Seventeen Rounds on a DinB Family Protein: Fitting a Small Binder to an Arginine-Rich SurfaceAn arginine on an exposed loop, with a second arginine directly beside it, is the most distinctive feature of the surface studied here. Three more arginines lie nearby, so the site as a whole is strongly positive. It belongs to a DinB family protein from a Chloroflexota bacterium, and the binder set against it is a small helical protein of 84 residues. No binding was ever measured for this account: the structures and the outcomes alike are computed.

The target sequence is: MYPLPVTAAPTAAALDERLTRLAEAREALLDALEGLDQARFVRRPPDPAAEGDRRWSIREVLWHVADSDRCWRGWIEGALRGEGVTRFHGVRRPAHLNTLPQLIESLEEQRAATLALLGGLDEDADLTTRRPTPSHDRSVLEALDHLTSHDREHAEQIAALAALPPGEER

The binder at the start is: SAQELFLEALEELIEVFEEEGEEERAELTRQVKEDYEDVPVDEGLTKKIAIDLILDLLEDIVEEFGDDDLDKDKYMEIVKEKLQ

Predicted complex (target, then binder):
Amino acid sequence: MYPLPVTAAPTAAALDERLTRLAEAREALLDALEGLDQARFVRRPPDPAAEGDRRWSIREVLWHVADSDRCWRGWIEGALRGEGVTRFHGVRRPAHLNTLPQLIESLEEQRAATLALLGGLDEDADLTTRRPTPSHDRSVLEALDHLTSHDREHAEQIAALAALPPGEER
Amino acid sequence: SAQELFLEALEELIEVFEEEGEEERAELTRQVKEDYEDVPVDEGLTKKIAIDLILDLLEDIVEEFGDDDLDKDKYMEIVKEKLQ
């Protein structure tokens, strides 16, 4: 008698769908970095009066993406214990992380830790109960949807910053 | 080359911090200089980008060490002379 295929529980299938979308969004982010030289990586947008994330170079964008992964991973751990938080405490980019390879390594390290957490969840993990976040209540699955959108939005930002006129890079 | 001038400006800043007894500032600047030796900014480096990178470093020093009284203008004058 052939053993029947083992199918994933409905929650496990929903998690697998999110992991696929997350990987696709991360690929789009990394694609936006393809061929990027160090000067384009660190140059600031041209308006010195801009504030907040409008002052960011791609270096700051990548750190923010890595740090967001860390923050949401911490939130997911808490949510699995029935907790939520309405404020994340971001960490500033360490001053010695300046090069494209260093920031890609940071990004990969944080994503790998997030994927390890998600890969270790048992079948009964609560992925659907909404808990407080800094914006509105979300489940773990909805937090992964947010991370997916976050990567795609920053991929677009990276592409725009990389495309700025080359006149300041002579 | 602009890359060489940029690295020389960082070295001058290291020396100034050392003369002032600001060893933590000097060490951080040395680490940043090593980053740009390992992965040069190269042909895309302009004077404006070099200035912005040094301003970023000075802000990082302020935040890392709680050095709210650091006179960024003082150090920028020193490095702008080197970037000429």

The paired arginines are the target's Arg92 and Arg93. They lead into a loop running through Ala95, His96, Asn98 and Thr99. Across from it lie the target's Asp37, Gln38, Ala39, Val42, Arg43 and Arg44, with Arg59 and Glu60 on a neighboring helix. In the starting model, the binder's second helix lay along the loop, with Leu28 against Ala95, Gln31 against His96, and Asp35 and Tyr36 near Asn98. Its third helix carried Ile49 and Leu53 to Arg43 and Val42, and two acids, Asp56 and Asp60, to the arginines. Each round below swapped one or two binder residues in the best design so far.

Round 1 was D35R, in the middle of the binder's second helix. With the starting design as the baseline, D35R was predicted to lower affinity for the target by a large margin. Asp35 had hydrogen-bonded to the target's Asn98 and Gln102, whereas the arginine variant could not be placed on the target with any confidence. A likely reason is that arginine is much larger and brings positive charge to an already positive surface. The starting design was kept.

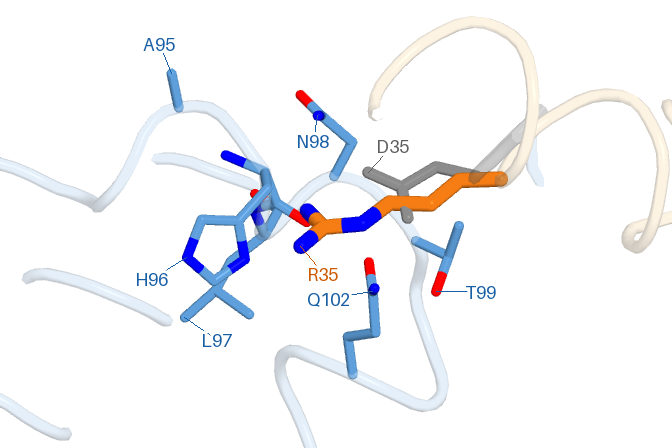
Close-up of D35R laid onto the earlier design's pose, with the old side chain in gray, the new one in orange and target residues including Asn98 and Gln102 in blue. Here and below, any dashes link polar atoms that lie close in one sampled model; a bond that most other predictions lack is treated as absent in the text.

Round 2 was I49H, near the start of the third helix. Following I49H, the target was predicted to be bound far worse than by the best design so far. Ile49 had rested against the target's Arg43, and with histidine the model gave no dependable placement. Histidine is more polar than isoleucine, which may suit this contact poorly. The starting design stayed in place.

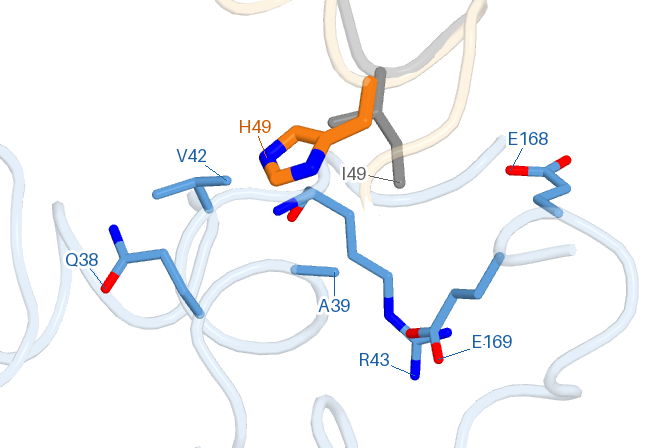
Close-up of I49H laid onto the earlier design's pose, with the target's Val42 and Arg43 among the residues drawn.

Round 3 returned to the same residue with I49W. Here I49W was predicted to lower binding, again by a large margin. The contact between Ile49 and the target's Arg43 was replaced by a pose too uncertain to read. Tryptophan is greasy but far bulkier than isoleucine, so size may have been the difficulty this time. Nothing was carried forward.

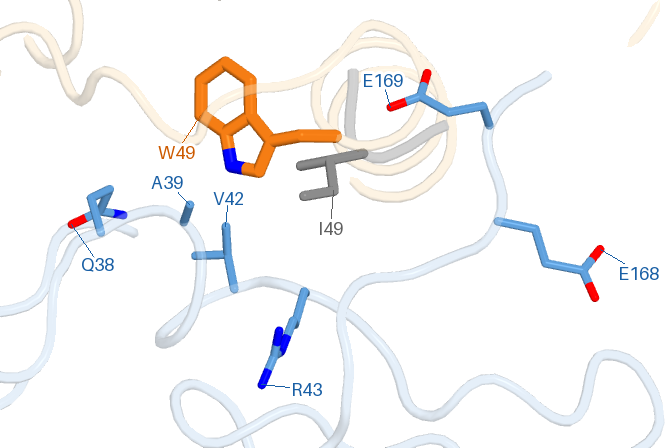
Close-up of I49W, with the target's Val42 and Arg43 among the residues drawn.

Round 4 was Y36H, on the second helix. The predicted binding call for Y36H against the target was a loss, and a large one. Tyr36 had lain against the target's Asn98, and the histidine variant had no reliable pose to compare with it. Histidine has a smaller ring and lacks tyrosine's hydroxyl, which may have cost it useful contact. The starting design remained the reference.

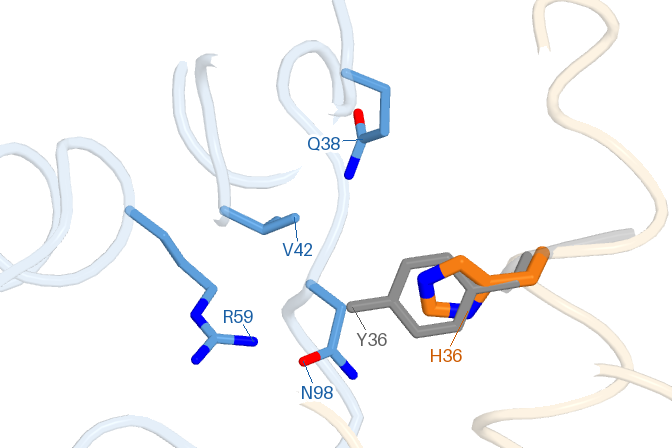
Close-up of Y36H laid onto the earlier design's pose, with the target's Gln38, Arg59 and Asn98 among the residues drawn.

Round 5 was D60E, on the third helix. After D60E, the binder was predicted to hold on to the target more loosely than the best design so far. Asp60 had formed salt bridges with both Arg92 and Arg93 of the target and touched Ala95; Glu60 kept only the bridge to Arg92. The charge was unchanged, so the extra length of glutamate may have fitted less well. The whole binder also settled in a different pose, which blurs the comparison. The swap was set aside.

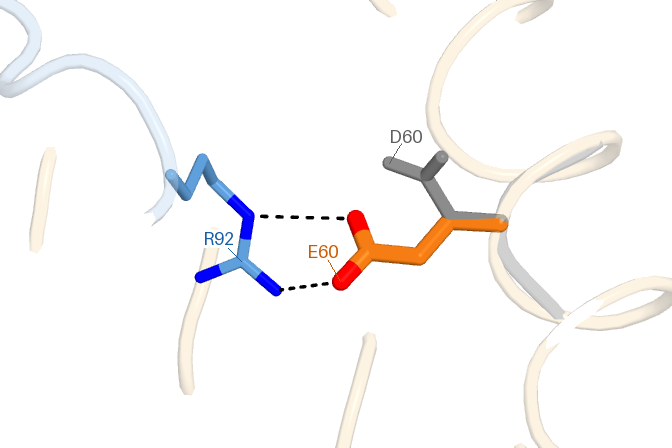
Close-up of D60E, with the old binder laid onto the new pose and the target's Arg92 drawn.

Round 6 was E59G, one residue earlier on that helix. If the binder were edited by E59G, it was expected to bind the target far less strongly. Glu59 had made only glancing contact with the target's Arg92, so the lost contact alone does not account for so large a drop. Glycine tends to loosen helices, which may be why no trustworthy pose emerged. The starting design still stood.

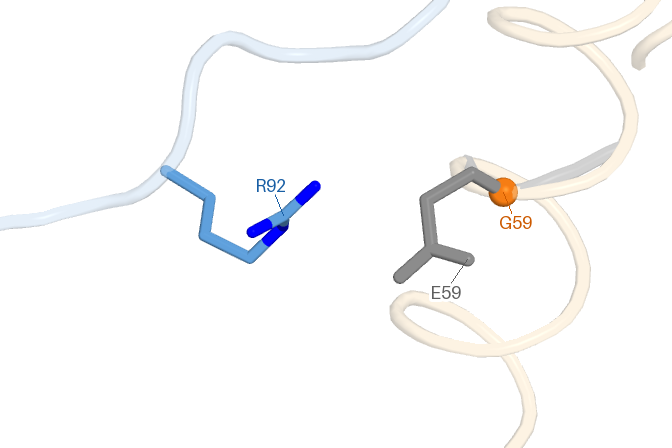
Close-up of E59G laid onto the earlier design's pose, with the target's Arg92 drawn.

Round 7 was D35N, back on the second helix. With the starting design as the baseline, D35N was predicted to raise affinity for the target. The hydrogen bonds from Asp35 to the target's Asn98 and Gln102 gave way to one from the Asn35 side chain to the backbone of the target's His96, and the binder's Leu28 now reached His96 too. Asparagine is close to aspartate in size but carries no charge, which may suit these polar, uncharged neighbors better. D35N was carried forward.

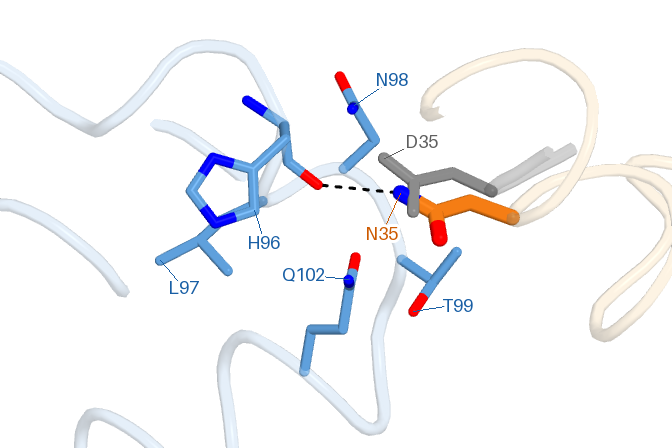
Close-up of D35N, with the target's His96, Asn98 and Gln102 among the residues drawn.

Round 8 was D56E, on the third helix. Following D56E, the target was predicted to be bound better than by the best design so far. Asp56 had paired with the target's Arg44 and Arg59; Glu56 kept both and added Arg93, although it also sat near the like-charged Glu60 of the target. The longer acid probably helped by reaching one more arginine. Elsewhere, Asn35 gained a hydrogen bond to the target's Asn98, and Tyr36 gained one to Arg59. D56E joined D35N in the best design so far.

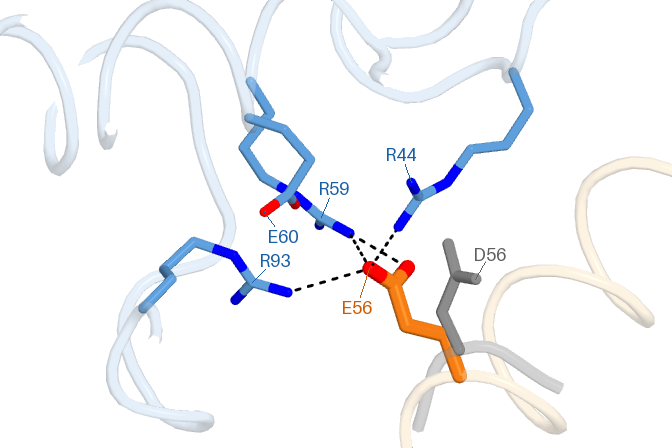
Close-up of D56E, with the target's Arg44, Arg59, Glu60 and Arg93 drawn.

Round 9 was T46H, in the loop before the third helix. Here T46H was predicted to lower binding by a large margin. Thr46 had only brushed the target's Glu169, while His46 lay firmly against it. Other contacts moved: the binder's Tyr36 exchanged its hydrogen bond to Arg59 for one to Gln38, and Val39 lost both its backbone hydrogen bond to Gln38 and its contact with Pro101. The bulkier ring may have disturbed the loop, though these shifts hardly explain the size of the drop. Thr46 was retained.

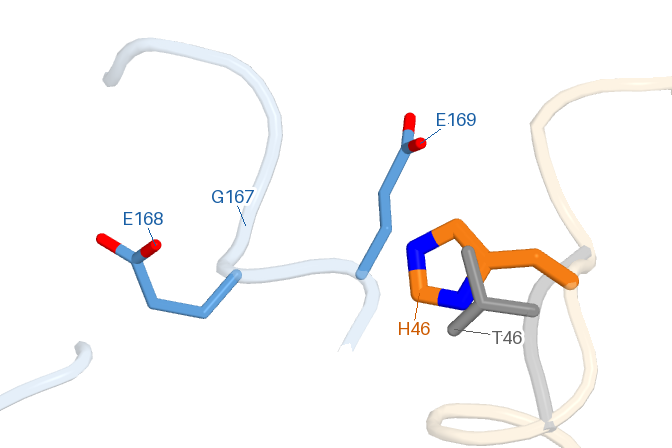
Close-up of T46H, with the target's Glu169 among the residues drawn.

Round 10 was L28I, on the second helix. The predicted binding call for L28I against the target was a loss. Both side chains touched the target's Ala95 and His96, and the only listed change was the loss of a backbone hydrogen bond from the binder's Val39 to Gln38. Isoleucine is as greasy as leucine but branches differently, so shape may matter here; the contacts themselves say little. Leu28 was retained.

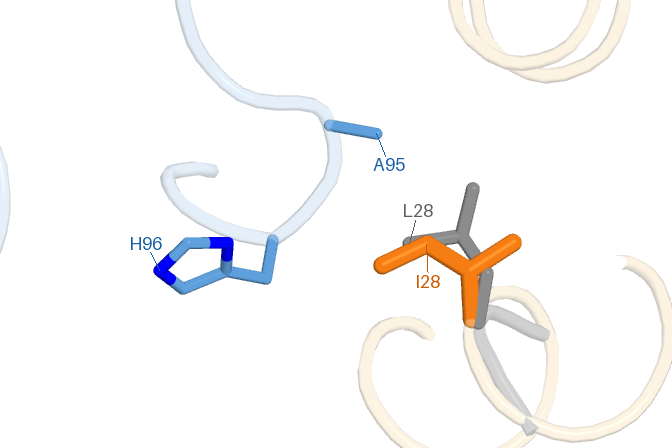
Close-up of L28I, with the target's Ala95 and His96 drawn.

Round 11 combined Y36H/L53I, one swap on each of the two interface helices. After Y36H/L53I, the binder was predicted to hold on to the target much more loosely than the best design so far. Tyr36 had hydrogen-bonded to the target's Arg59 and touched Asn98 and Thr99; His36 turned to Gln38 instead. Residue 53 stayed against the target's Val42 in either form. The loss of tyrosine's contacts is a plausible cause, in keeping with round 4, but the share due to L53I is unknown. Neither swap was kept.

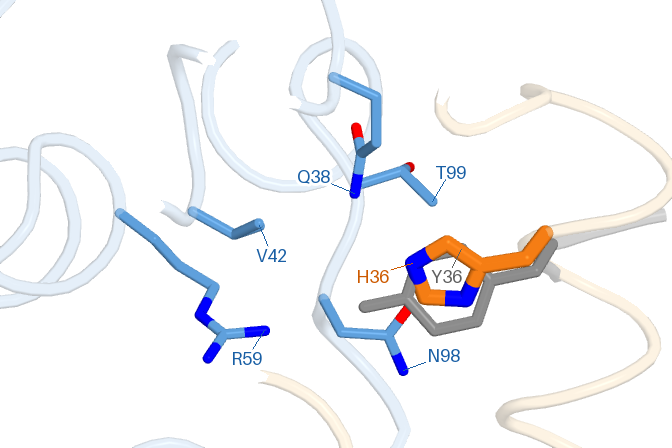
Close-up of Y36H from the Y36H/L53I pair, with the target's Gln38, Arg59 and Asn98 among the residues drawn.

Round 12 combined V32I/E56L, again one on each helix. If the binder were edited by V32I/E56L, it was expected to bind the target far less strongly. Residue 32 touched the target's Asn98 before and after. Glu56 had bridged Arg44, Arg59 and Arg93, whereas Leu56 only grazed Val42, Arg44 and Arg59. Losing a negative charge among arginines is a likely reason, but the two swaps were not separated. The best design so far was unchanged.

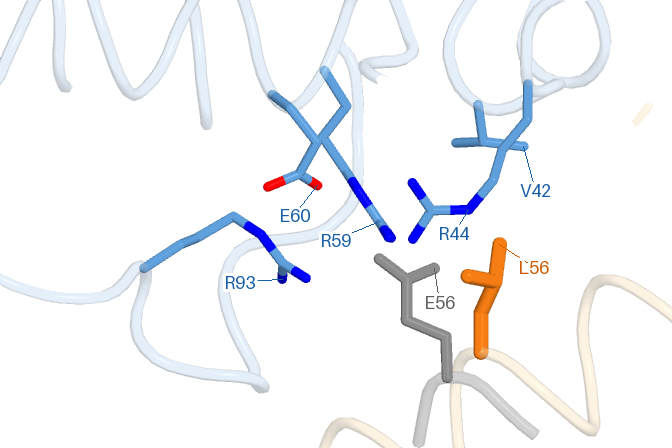
Close-up of E56L from the V32I/E56L pair, with the target's Arg44, Arg59 and Arg93 among the residues drawn.

Round 13 combined L28F/D60E. With the best design so far as the baseline, L28F/D60E was predicted to lower affinity for the target by a large margin. Leu28 had touched the target's Ala95 and His96, and Asp60 had bridged Arg92 and Arg93; the edited binder had no pose firm enough to show what replaced them. Phenylalanine's greater bulk may have contributed, but the pair cannot be divided. Both original residues stayed.

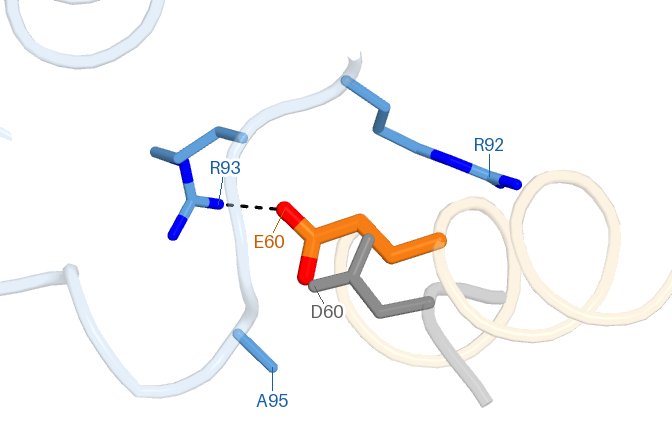
Close-up of D60E from the L28F/D60E pair, with the target's Arg92, Arg93 and Ala95 drawn.

Round 14 was N35T. Following N35T, the target was predicted to be bound far worse than by the best design so far. Asn35 had hydrogen-bonded to the backbone of the target's His96 and to Asn98 and Gln102. Thr35 kept the bond to Asn98 and lay against His96, but lost the other two. Threonine lacks asparagine's amide group, which probably limited its hydrogen bonding. Asn35 was retained.

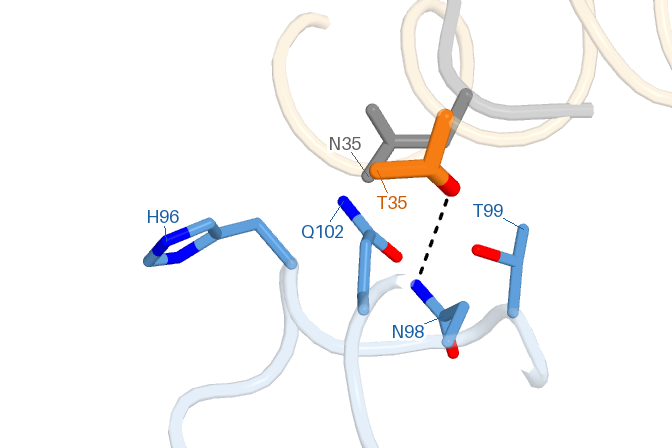
Close-up of N35T, with the target's His96, Asn98 and Gln102 among the residues drawn.

Round 15 combined L45Y/E63Y, the first in the loop before the third helix and the second further along that helix. Here L45Y/E63Y was predicted to raise binding. Leu45 had just grazed the target's Ala39, while Tyr45 lay against Gln38. Residue 63 touched Arg92 in both forms. The binder's Asp42 also gained a hydrogen bond to the backbone of Ala39, while Val39 lost its own to Gln38. The larger aromatic side chains may have offered more surface, but this round could not say which mattered. Both swaps were carried forward.

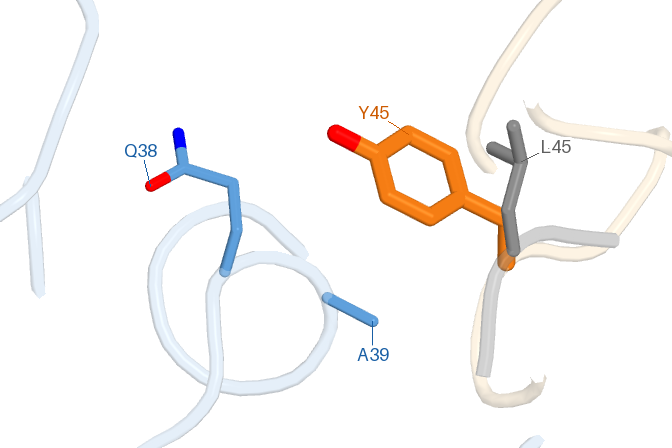
Close-up of L45Y from the L45Y/E63Y pair, with the target's Gln38 and Ala39 drawn.

Round 16 combined E56D/Q84E. The predicted binding call for E56D/Q84E against the target was a loss. Asp56 kept the salt bridges that Glu56 had made with the target's Arg44 and Arg59, and residue 84, at the end of the chain, had no steady contact in either form. The visible losses lay elsewhere: the binder's Val32 and Asn35 both came away from Asn98. The shorter acid may have shifted the fit, but the contacts do not prove it. The best design so far was kept.

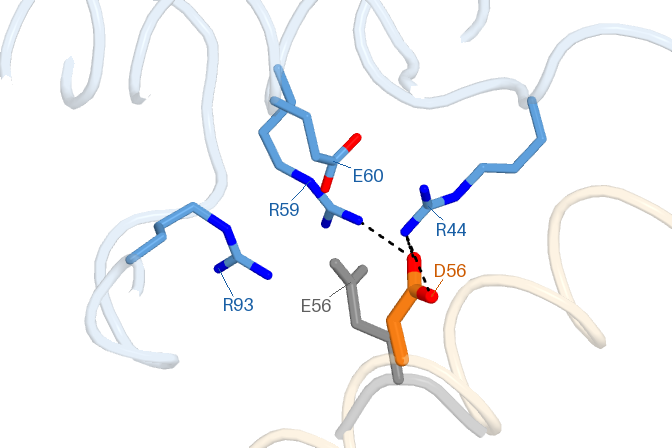
Close-up of E56D from the E56D/Q84E pair, with the target's Arg44, Arg59, Glu60 and Arg93 drawn.

Round 17 was Y63E, on the third helix. After Y63E, the binder was predicted to hold on to the target more loosely than the best design so far. Both side chains touched the target's Arg92, and glutamate even offers an opposite charge. Tyrosine's broad aromatic ring may simply suit this arginine better. Because only residue 63 changed, the round isolates a predicted benefit of Tyr63 when Tyr45 is present. Tyr63 was retained.

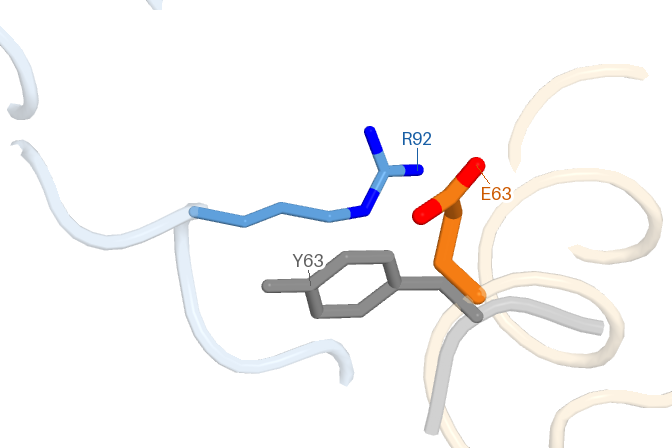
Close-up of Y63E, with the target's Arg92 drawn.

The best design overall was therefore the one reached in round 15, carrying D35N/D56E/L45Y/E63Y relative to the start. It was predicted to bind far better than the starting design, and its modelled interface was a confident one.

The final binder sequence is: SAQELFLEALEELIEVFEEEGEEERAELTRQVKENYEDVPVDEGYTKKIAIDLILELLEDIVYEFGDDDLDKDKYMEIVKEKLQ

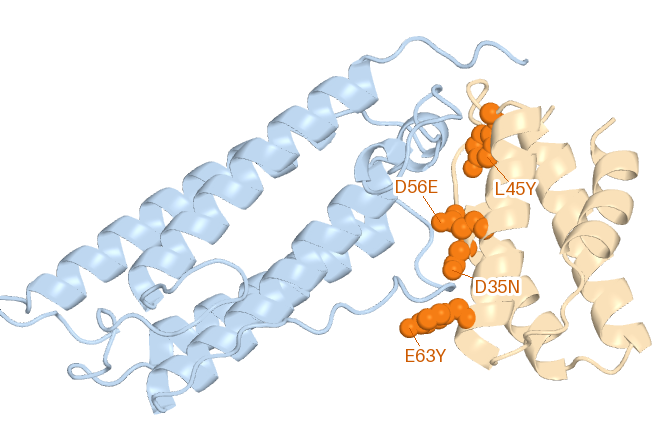
The whole final complex, with the target in pale blue, the binder in pale orange and the side chains that differ from the start as orange spheres.

What this target wants from a binder, as far as the predictions show, is a set of closely fitted side chains along two helices and the loop between them. Facing the target's His96 and Asn98, position 35 favored asparagine: aspartate was predicted to be weaker, and threonine and arginine far weaker. Beside it, position 36 favored tyrosine over histidine, and position 28 favored leucine over isoleucine. Phenylalanine at 28 was tried only together with D60E, so its own effect is unknown.

Facing the arginines, the predictions favored acids of particular lengths. Position 56 did best with glutamate near Arg44 and Arg59; aspartate was weaker when swapped alone in round 8, and leucine fared badly in a pair. Position 60 favored the shorter aspartate near Arg92, though the evidence from single swaps is one round with a shifted pose. Charge was not the whole story, since position 63 favored tyrosine over glutamate against the same Arg92.

Position 49, against Arg43, favored isoleucine over both histidine and tryptophan. Leu53 sat against Val42, but its replacement was tested only in a pair. In the connecting loop, Thr46 was favored over histidine, and Tyr45 came in with a winning pair without its share being isolated. Glu59 was favored over glycine despite its slight contact.

The predictions therefore advise against adding positive charge at position 35, putting glycine at position 59, or enlarging the side chains at 46 and 49 in the ways tried here. They also advise against assuming that a swap is safe because it preserves charge or greasiness: D60E and L28I did so, and both were predicted to weaken binding.